User: How does this 75-residue minibinder sit on its target, a peptidase A2 domain-containing protein from Streptomyces?

Target: MGWNSANRIFAPVARALVDTGADDTTKRKVLGDLIGELQEGDWDTEDESLEDFLDDPAIVKAFADKGVHLSDRRCCRAEHAKDPAAYLLALRHEDVSEDEMAQAIDAYAHHLATRIRSTRDETRGATQASKVTDYAADLIDPKVQS

Starting design: SMEEFLKNFFKFLSKLRKAVFKFLDELRKALKEGDEKKAEELLEKFEKDFEKALETIKEFVEEYDKLEEEAKKNQ

A model of the two together, with the target as the first chain:
Amino acid sequence: MGWNSANRIFAPVARALVDTGADDTTKRKVLGDLIGELQEGDWDTEDESLEDFLDDPAIVKAFADKGVHLSDRRCCRAEHAKDPAAYLLALRHEDVSEDEMAQAIDAYAHHLATRIRSTRDETRGATQASKVTDYAADLIDPKVQS
Amino acid sequence: SMEEFLKNFFKFLSKLRKAVFKFLDELRKALKEGDEKKAEELLEKFEKDFEKALETIKEFVEEYDKLEEEAKKNQ
């Protein structure tokens, strides 16, 4: 069962409130109530919908009010974030532990390393390109440096 | 020459590593203090600088490939 149905309700409402410039109190209250109702309907992909609104503190807080946090351990969201920089910035809207912050910073560093490794795809004629890119990436990748 | 390439490459890598870790430390502090504008400014500036670093890495990759091709021809 695809759970796009809940996001097909949530996303247009959230987008409309953002686009019309609704104040933070209104967004937090209205969207929090909506999230709660959708959760009663067995919504289990809230974190995927949250990722589209990470730049809006009222929306991040509306999800947090309903128990949906960026540091949700159910999936390593920081490592798989659609926009790792936006995910990291959104942590300032939550009460995260020092360990959670360190994990998010490490995930962002890993993302930077991944971008370095990906440059070899842009130089496709090079059989030895991985030596250069991997060495540079490994210097900053916490999964290697640990 | 390969020797000159390696000297330049490792000099670049030292600068890159220092810049990345300095940025991550500054970002961590800004996020812990809740300084939203500082964190956004740091990320925006760093992402621009990191894109330039990626271009420099591409240049090193291209130079490395030229040097390896030249070495194979001399064997």

Model: It lays two helices across a mostly helical surface. The first runs from the target's Val132 and Tyr135, past Ile140 and Tyr108, to Leu88, Leu89 and Met101. The second returns along the target's Leu112 and Ile116 toward Ala129, forming salt bridges with its Arg92, Arg115 and Glu122. All structures and binding effects discussed here are computed predictions, not measurements. Each variant is compared with the baseline, meaning the best design so far.

User: The binder's Leu31, late in the first helix, rests against the target's Leu88, Leu89 and Met101. Quick check on L31A: gain, loss, or wash?

Model: A predicted loss. Alanine only grazes the target's His93 and Met101, and the binder's Glu36 loses its salt bridge to target Arg92. A methyl group is probably too short to fill this hydrophobic patch, so leucine stays.

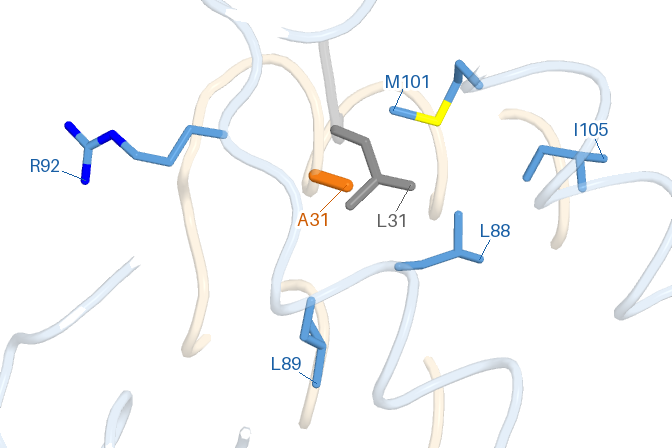
L31A, with the old side chain in gray, the new one in orange, and target residues including Leu88, Leu89 and Met101 in blue. Only one of the repeated predictions is pictured each time, with dashes for its possible hydrogen bonds; a bond that most other predictions lack is treated as absent in the text.

User: In the binder's second helix, Glu40 touches target Leu89 and pairs with target Arg92. In what direction, if any, would E40D move binding?

Model: It is predicted to stay put, so the baseline is unchanged. Aspartate keeps both interactions, which suggests that a shorter acid can still reach the arginine.

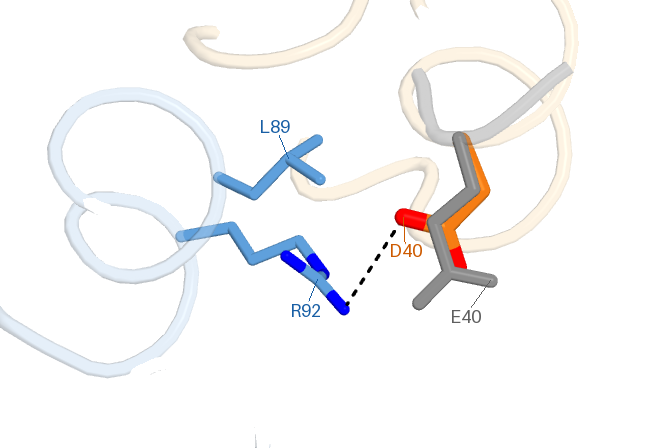
E40D beside the target's Leu89 and Arg92.

User: Further along that helix, Leu54 lies against the target's Arg115, Ile116 and Thr119, while the binder's Glu68 brushes target Gln128. Would L54F/E68I hurt the binder's grip?

Model: Yes, it is expected to weaken binding, and neither mutation is kept. Phe54 retains only target Thr119, Ile68 has no lasting contact, and the binder's Leu24 comes away from target Tyr108. The rigid ring may fit poorly where leucine nestles, though the effects of the two mutations cannot be separated.

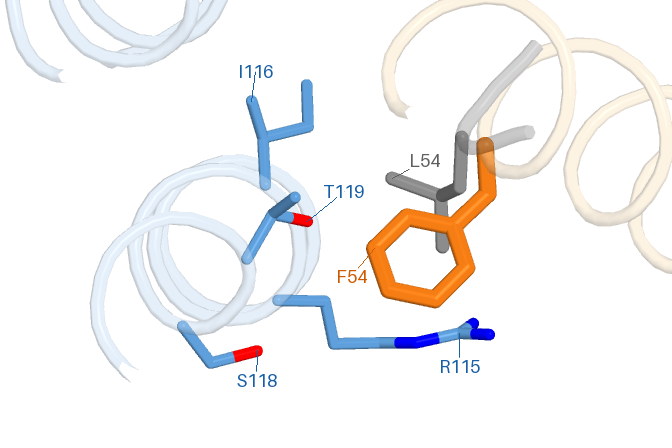
L54F with the target's Arg115, Ile116, Ser118 and Thr119.

User: The binder's Leu16, midway along the first helix, just reaches target Ile116. Its Phe50, in the second, sits on the target's Leu112, Arg115 and Ile116. Could L16V/F50I cost it some grip?

Model: Yes, the modelled grip loosens, and the pair is dropped. Val16 has no steady partner, and Ile50 only skims the target's Leu112 and Arg115. Contacts also shift along the binder's first helix, where Phe10 and Arg17 gain some and Leu13 and Leu31 lose some. Shrinking both side chains likely leaves the middle of the interface underfilled.

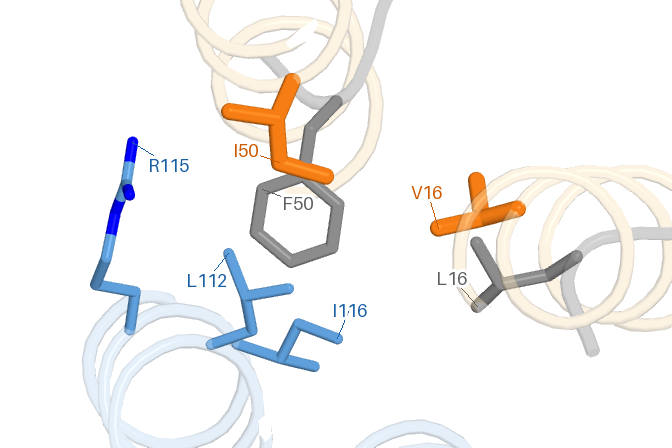
L16V/F50I near the target's Leu112, Arg115 and Ile116.

User: Late in the second helix, the binder's Asp65 lightly touches the target's Ala126, Gln128 and Ala129. Is D65V a gain, a loss, or a wash?

Model: A predicted gain, and D65V joins the baseline. Valine makes only glancing contact with the target's Gln128 and its loop residues Arg124 and Gly125, while the binder's Lys58 now reaches target Thr123. Such light contacts explain little. One possibility is that a nonpolar side chain avoids the cost of stripping water from a charge that has no partner.

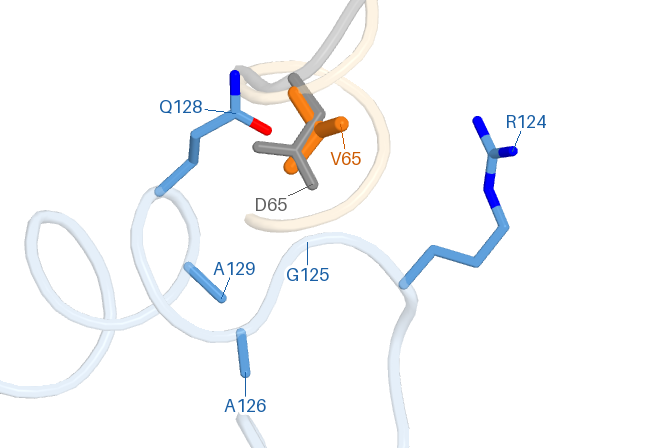
D65V with the target's Arg124, Gly125, Ala126, Gln128 and Ala129.

User: At the start of the binder's second helix, Glu36 leans on target Arg92 and forms a salt bridge with it. Which way, if any, would E36D move binding?

Model: Neither way in the prediction, so glutamate stays. Aspartate preserves the contact and the salt bridge, presumably because the long, flexible arginine can adjust to a shorter partner.

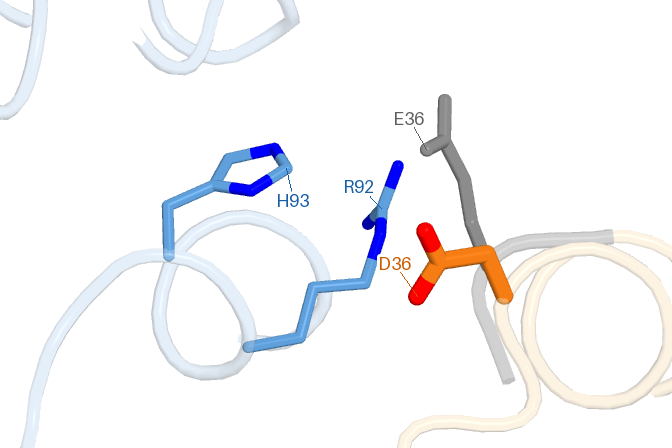
E36D beside the target's Arg92 and His93.

User: The binder's Phe46, also in the second helix, meets target Leu112. Would F46L hurt binding?

Model: Yes, computed binding weakens, and phenylalanine is retained. Leu46 contacts target Tyr108 instead, while the binder's Phe23 loses that tyrosine and its Phe21 picks up target Ile140. Leucine is still hydrophobic, so the ring's reach and shape seem to matter here.

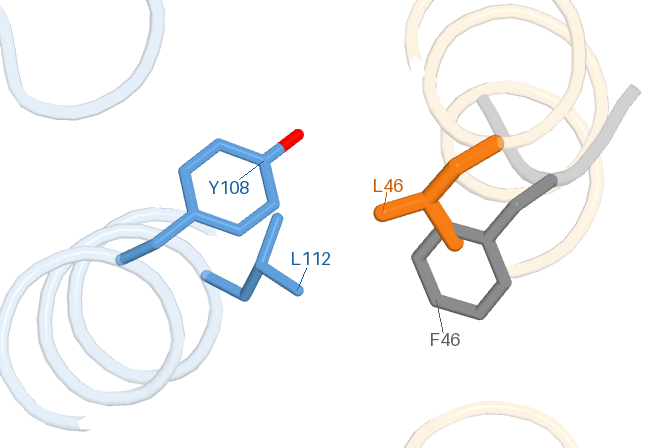
F46L with the target's Tyr108 and Leu112.

User: In the first helix, the binder's Leu24 nestles against the target's Ile105 and Tyr108. Could L24Y cost some grip?

Model: Yes, the grip is predicted to loosen, so leucine stays. Tyrosine keeps target Ile105 but trades Tyr108 for Ala109. The binder's Arg28 gains target Met101, and its Leu31 loses target Leu88. The longer side chain, with its polar tip, may disturb the packing nearby.

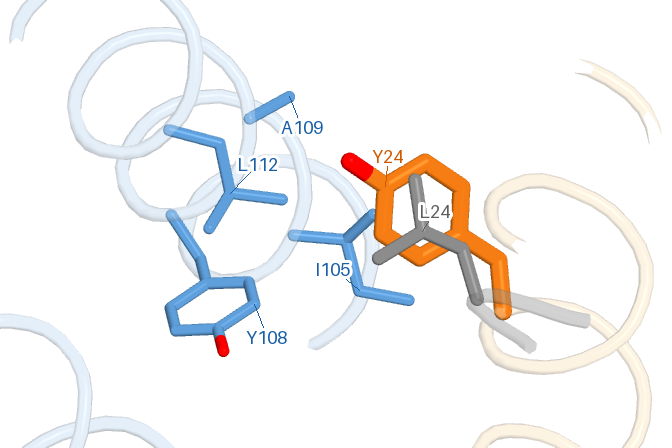
L24Y among the target's Ile105, Tyr108, Ala109 and Leu112.

User: In the binder's second helix, Phe60 grazes target Val132, and its neighbour Val61 sits among the target's Thr123, Ala129 and Val132. Quick check on F60W/V61T: gain, loss, or wash?

Model: A computed loss, and the baseline stands. Trp60 finds no stable contact, and Thr61 only brushes the target's Ala129 and Thr133. Among other shifts, the binder's Lys58 loses target Thr123, and its Tyr64 trades target Val132 for Ala129. Threonine's hydroxyl may be unwelcome in a largely nonpolar spot, but the bulky tryptophan could also be responsible.

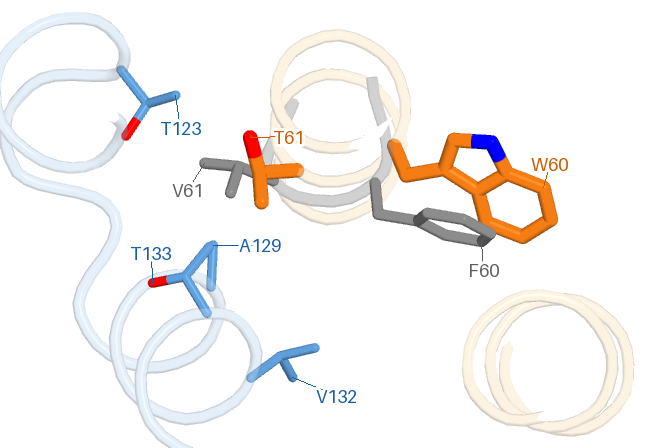
F60W/V61T with the target's Thr123, Ala129, Val132 and Thr133.

User: The binder's Ala53, midway along the second helix, has no consistent contact with the target. In what direction, if any, would A53S move binding?

Model: No direction; predicted binding holds, and the mutation is not adopted. Serine does not engage the target either, so this small change probably goes unfelt at the interface.

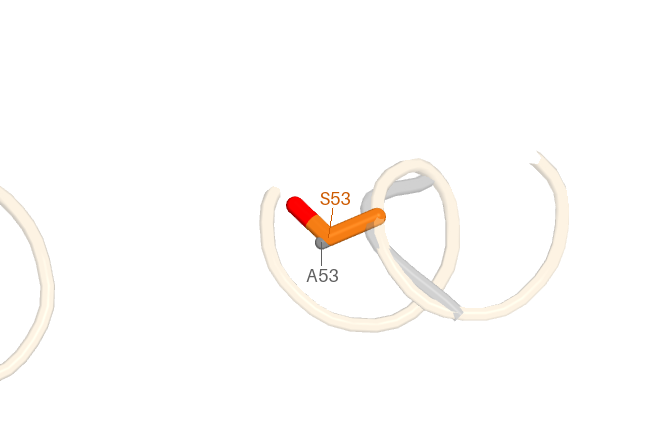
A53S, with no target residue close enough to be drawn.

User: Back to the binder's Val61, against the target's Thr123, Ala129 and Val132. The binder's Val65 skims the target's Arg124, Gly125 and Gln128. Would V61A/V65L hurt the grip?

Model: No, binding is expected to hold steady, and the baseline stays as it is. Ala61 keeps the target's Ala129 and Val132, and Leu65 settles on target Gln128. The binder's Ile57 gains target Thr133, while its Lys58 and Tyr64 lose target Thr123 and Gln128, respectively. These gains and losses may roughly cancel.

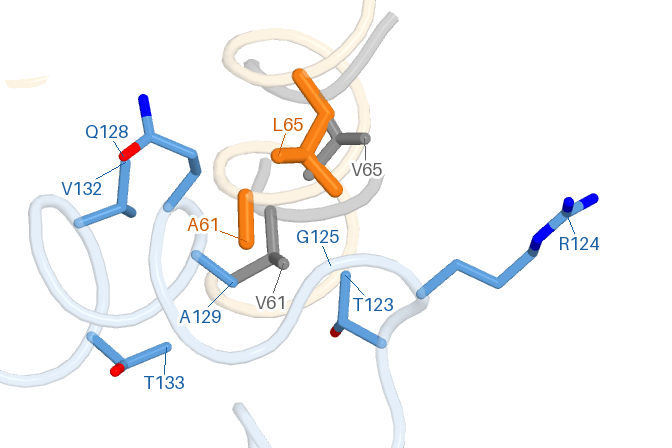
V61A/V65L with target residues including Thr123, Gln128, Ala129 and Val132.

User: The binder's Glu36 has its salt bridge to target Arg92, and its Phe60 lightly touches target Val132. Could E36P/F60Y cost some grip?

Model: No, the modelled grip stays as before, and neither mutation is carried forward. Pro36 still lies against target Arg92 without the salt bridge, and Tyr60 has no regular contact. That charge pair appears dispensable, and proline is often tolerated in a helix's first turn.

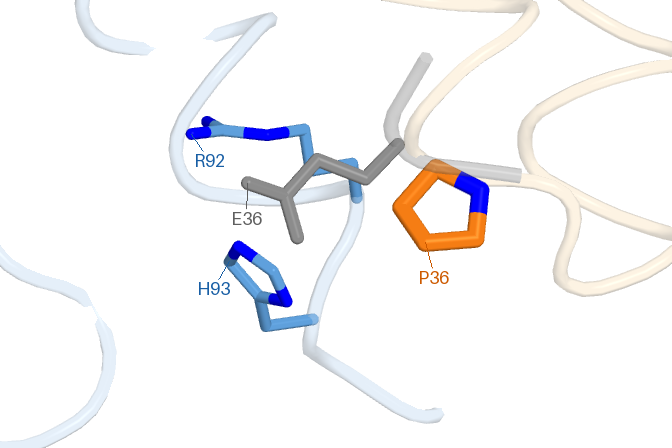
E36P next to the target's Arg92 and His93.

User: The binder's Leu31 contacts the target's Leu88, Leu89 and Met101, and binder Glu40 meets the target's Leu89 and Arg92. Is L31E/E40Y a gain, a loss, or a wash?

Model: A predicted loss, so both are discarded. Glu31 keeps only target Met101. Tyr40 stays on target Leu89 but cannot form the salt bridge, and the binder's Glu36 stops packing against target Arg92. Placing a charge in the hydrophobic patch is a plausible cause, in line with L31A, although the tyrosine may contribute.

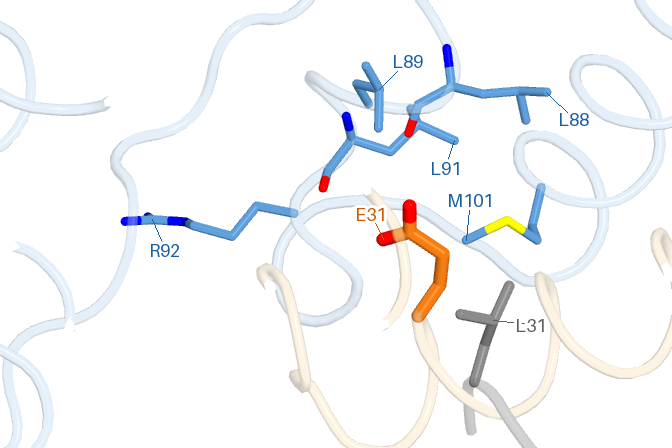
L31E with target residues including Leu88, Leu89 and Met101.

User: The binder's Leu16 only just reaches target Ile116, and its Val61 contacts the target's Thr123, Ala129 and Val132. Which way, if any, would L16F/V61A move binding?

Model: Upward in the prediction, and both mutations join D65V in the baseline. Phe16 presses against the target's Ile116 and Ile140, while Ala61 keeps the target's Ala129 and Val132. The binder's Phe5, Ile57 and Val65 gain target Val132, Thr133 and Ala129, respectively. Its Glu40 loses the bridge to target Arg92, and its Leu54 and Lys58 lose target Arg115 and Thr123. The ring may fill spare room while alanine lets the second helix settle closer, but neither mutation appears alone, so the credit belongs to the pair.

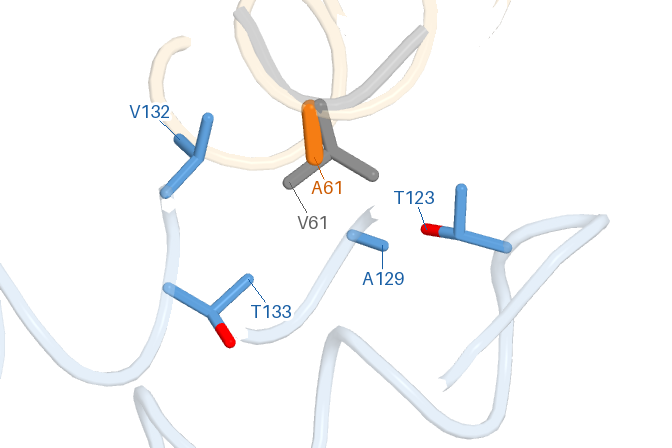
V61A with the target's Thr123, Ala129, Val132 and Thr133.

User: In the second helix, the binder's Glu47 hydrogen-bonds to target Tyr108 and forms a salt bridge with target Arg115. Would E47H hurt binding?

Model: No, computed binding holds steady, and glutamate stays. Histidine makes no lasting contact, while the binder's Leu54 regains target Arg115. The lost polar interactions may be worth little overall, since water competes for such groups.

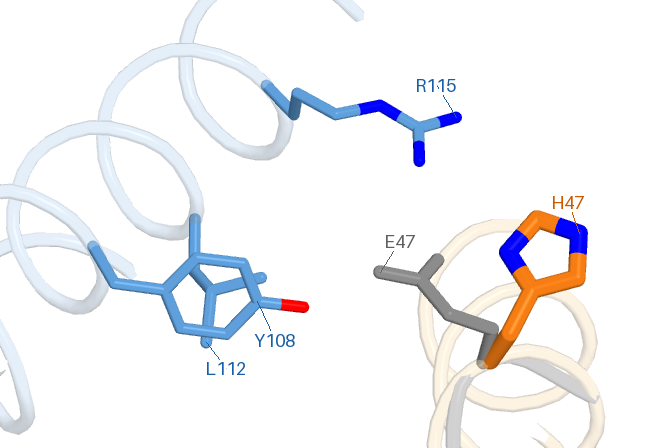
E47H near the target's Tyr108, Leu112 and Arg115.

User: The binder's Phe50 still covers the target's Leu112, Arg115 and Ile116. Could F50P cost some grip?

Model: Yes, the predicted grip loosens sharply, and the variant is rejected. Proline merely grazes the target's Leu112 and Arg115. The binder's Leu24 and Leu31 lose target Tyr108 and Leu88, though its Leu54 and Ile57 gain target Arg115 and Ala136. The harm is probably twofold: a large central side chain disappears, and proline, lacking a backbone amide hydrogen, disrupts the middle of a helix.

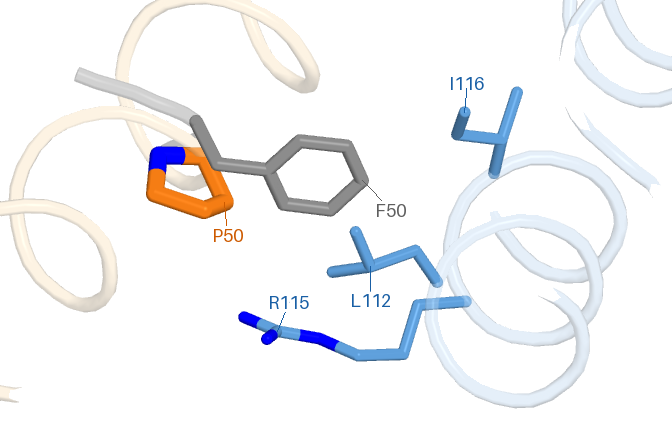
F50P with the target's Leu112, Arg115 and Ile116.

User: Which design comes out best overall?

Model: The one carrying L16F/V61A/D65V. It is predicted to bind far better than the starting design, and its interface is modelled with confidence.

Final design: SMEEFLKNFFKFLSKFRKAVFKFLDELRKALKEGDEKKAEELLEKFEKDFEKALETIKEFAEEYVKLEEEAKKNQ

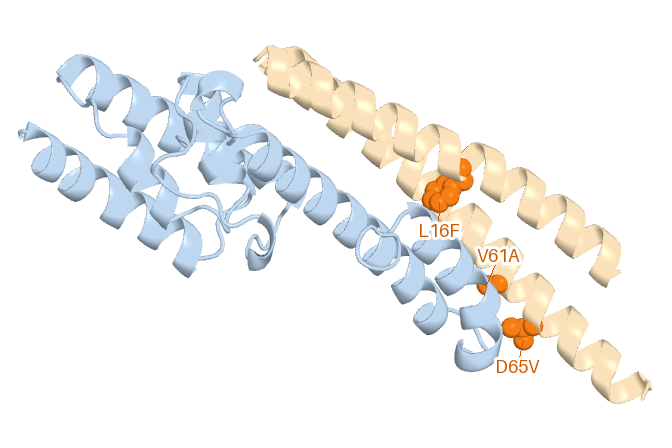
The whole final complex, with the target in pale blue, the binder in pale orange, and the side chains changed by L16F/V61A/D65V as orange spheres.

User: So what does this target want from a binder?

Model: The predictions favor a closely fitted hydrophobic strip along both helices. On the binder, that means leucine at 31 for the target's Leu88 and Met101, leucine at 24 for its Ile105 and Tyr108, and phenylalanines at 46 and 50 around its Leu112. Leucine at binder position 54 also seems worth keeping. Phenylalanine at 16, reaching the target's Ile116 and Ile140, is favored together with a small alanine at 61, and valine is preferred over aspartate at 65.

The binder's acidic positions look more forgiving. Position 40 accepts aspartate, and 36 and 47 can give up their salt bridges with little predicted effect. Partners also vary: in the final model, binder Glu36 meets target His69, and binder Glu40 pairs with target Arg28.

The predictions argue against shrinking the binder's side chains at 31 and 46, putting tyrosine at 24, and especially placing proline mid-helix at 50. With less certainty, because the evidence comes from paired mutations, they also disfavor a charge at 31, isoleucine at 50, phenylalanine at 54, and threonine at 61 alongside tryptophan at 60.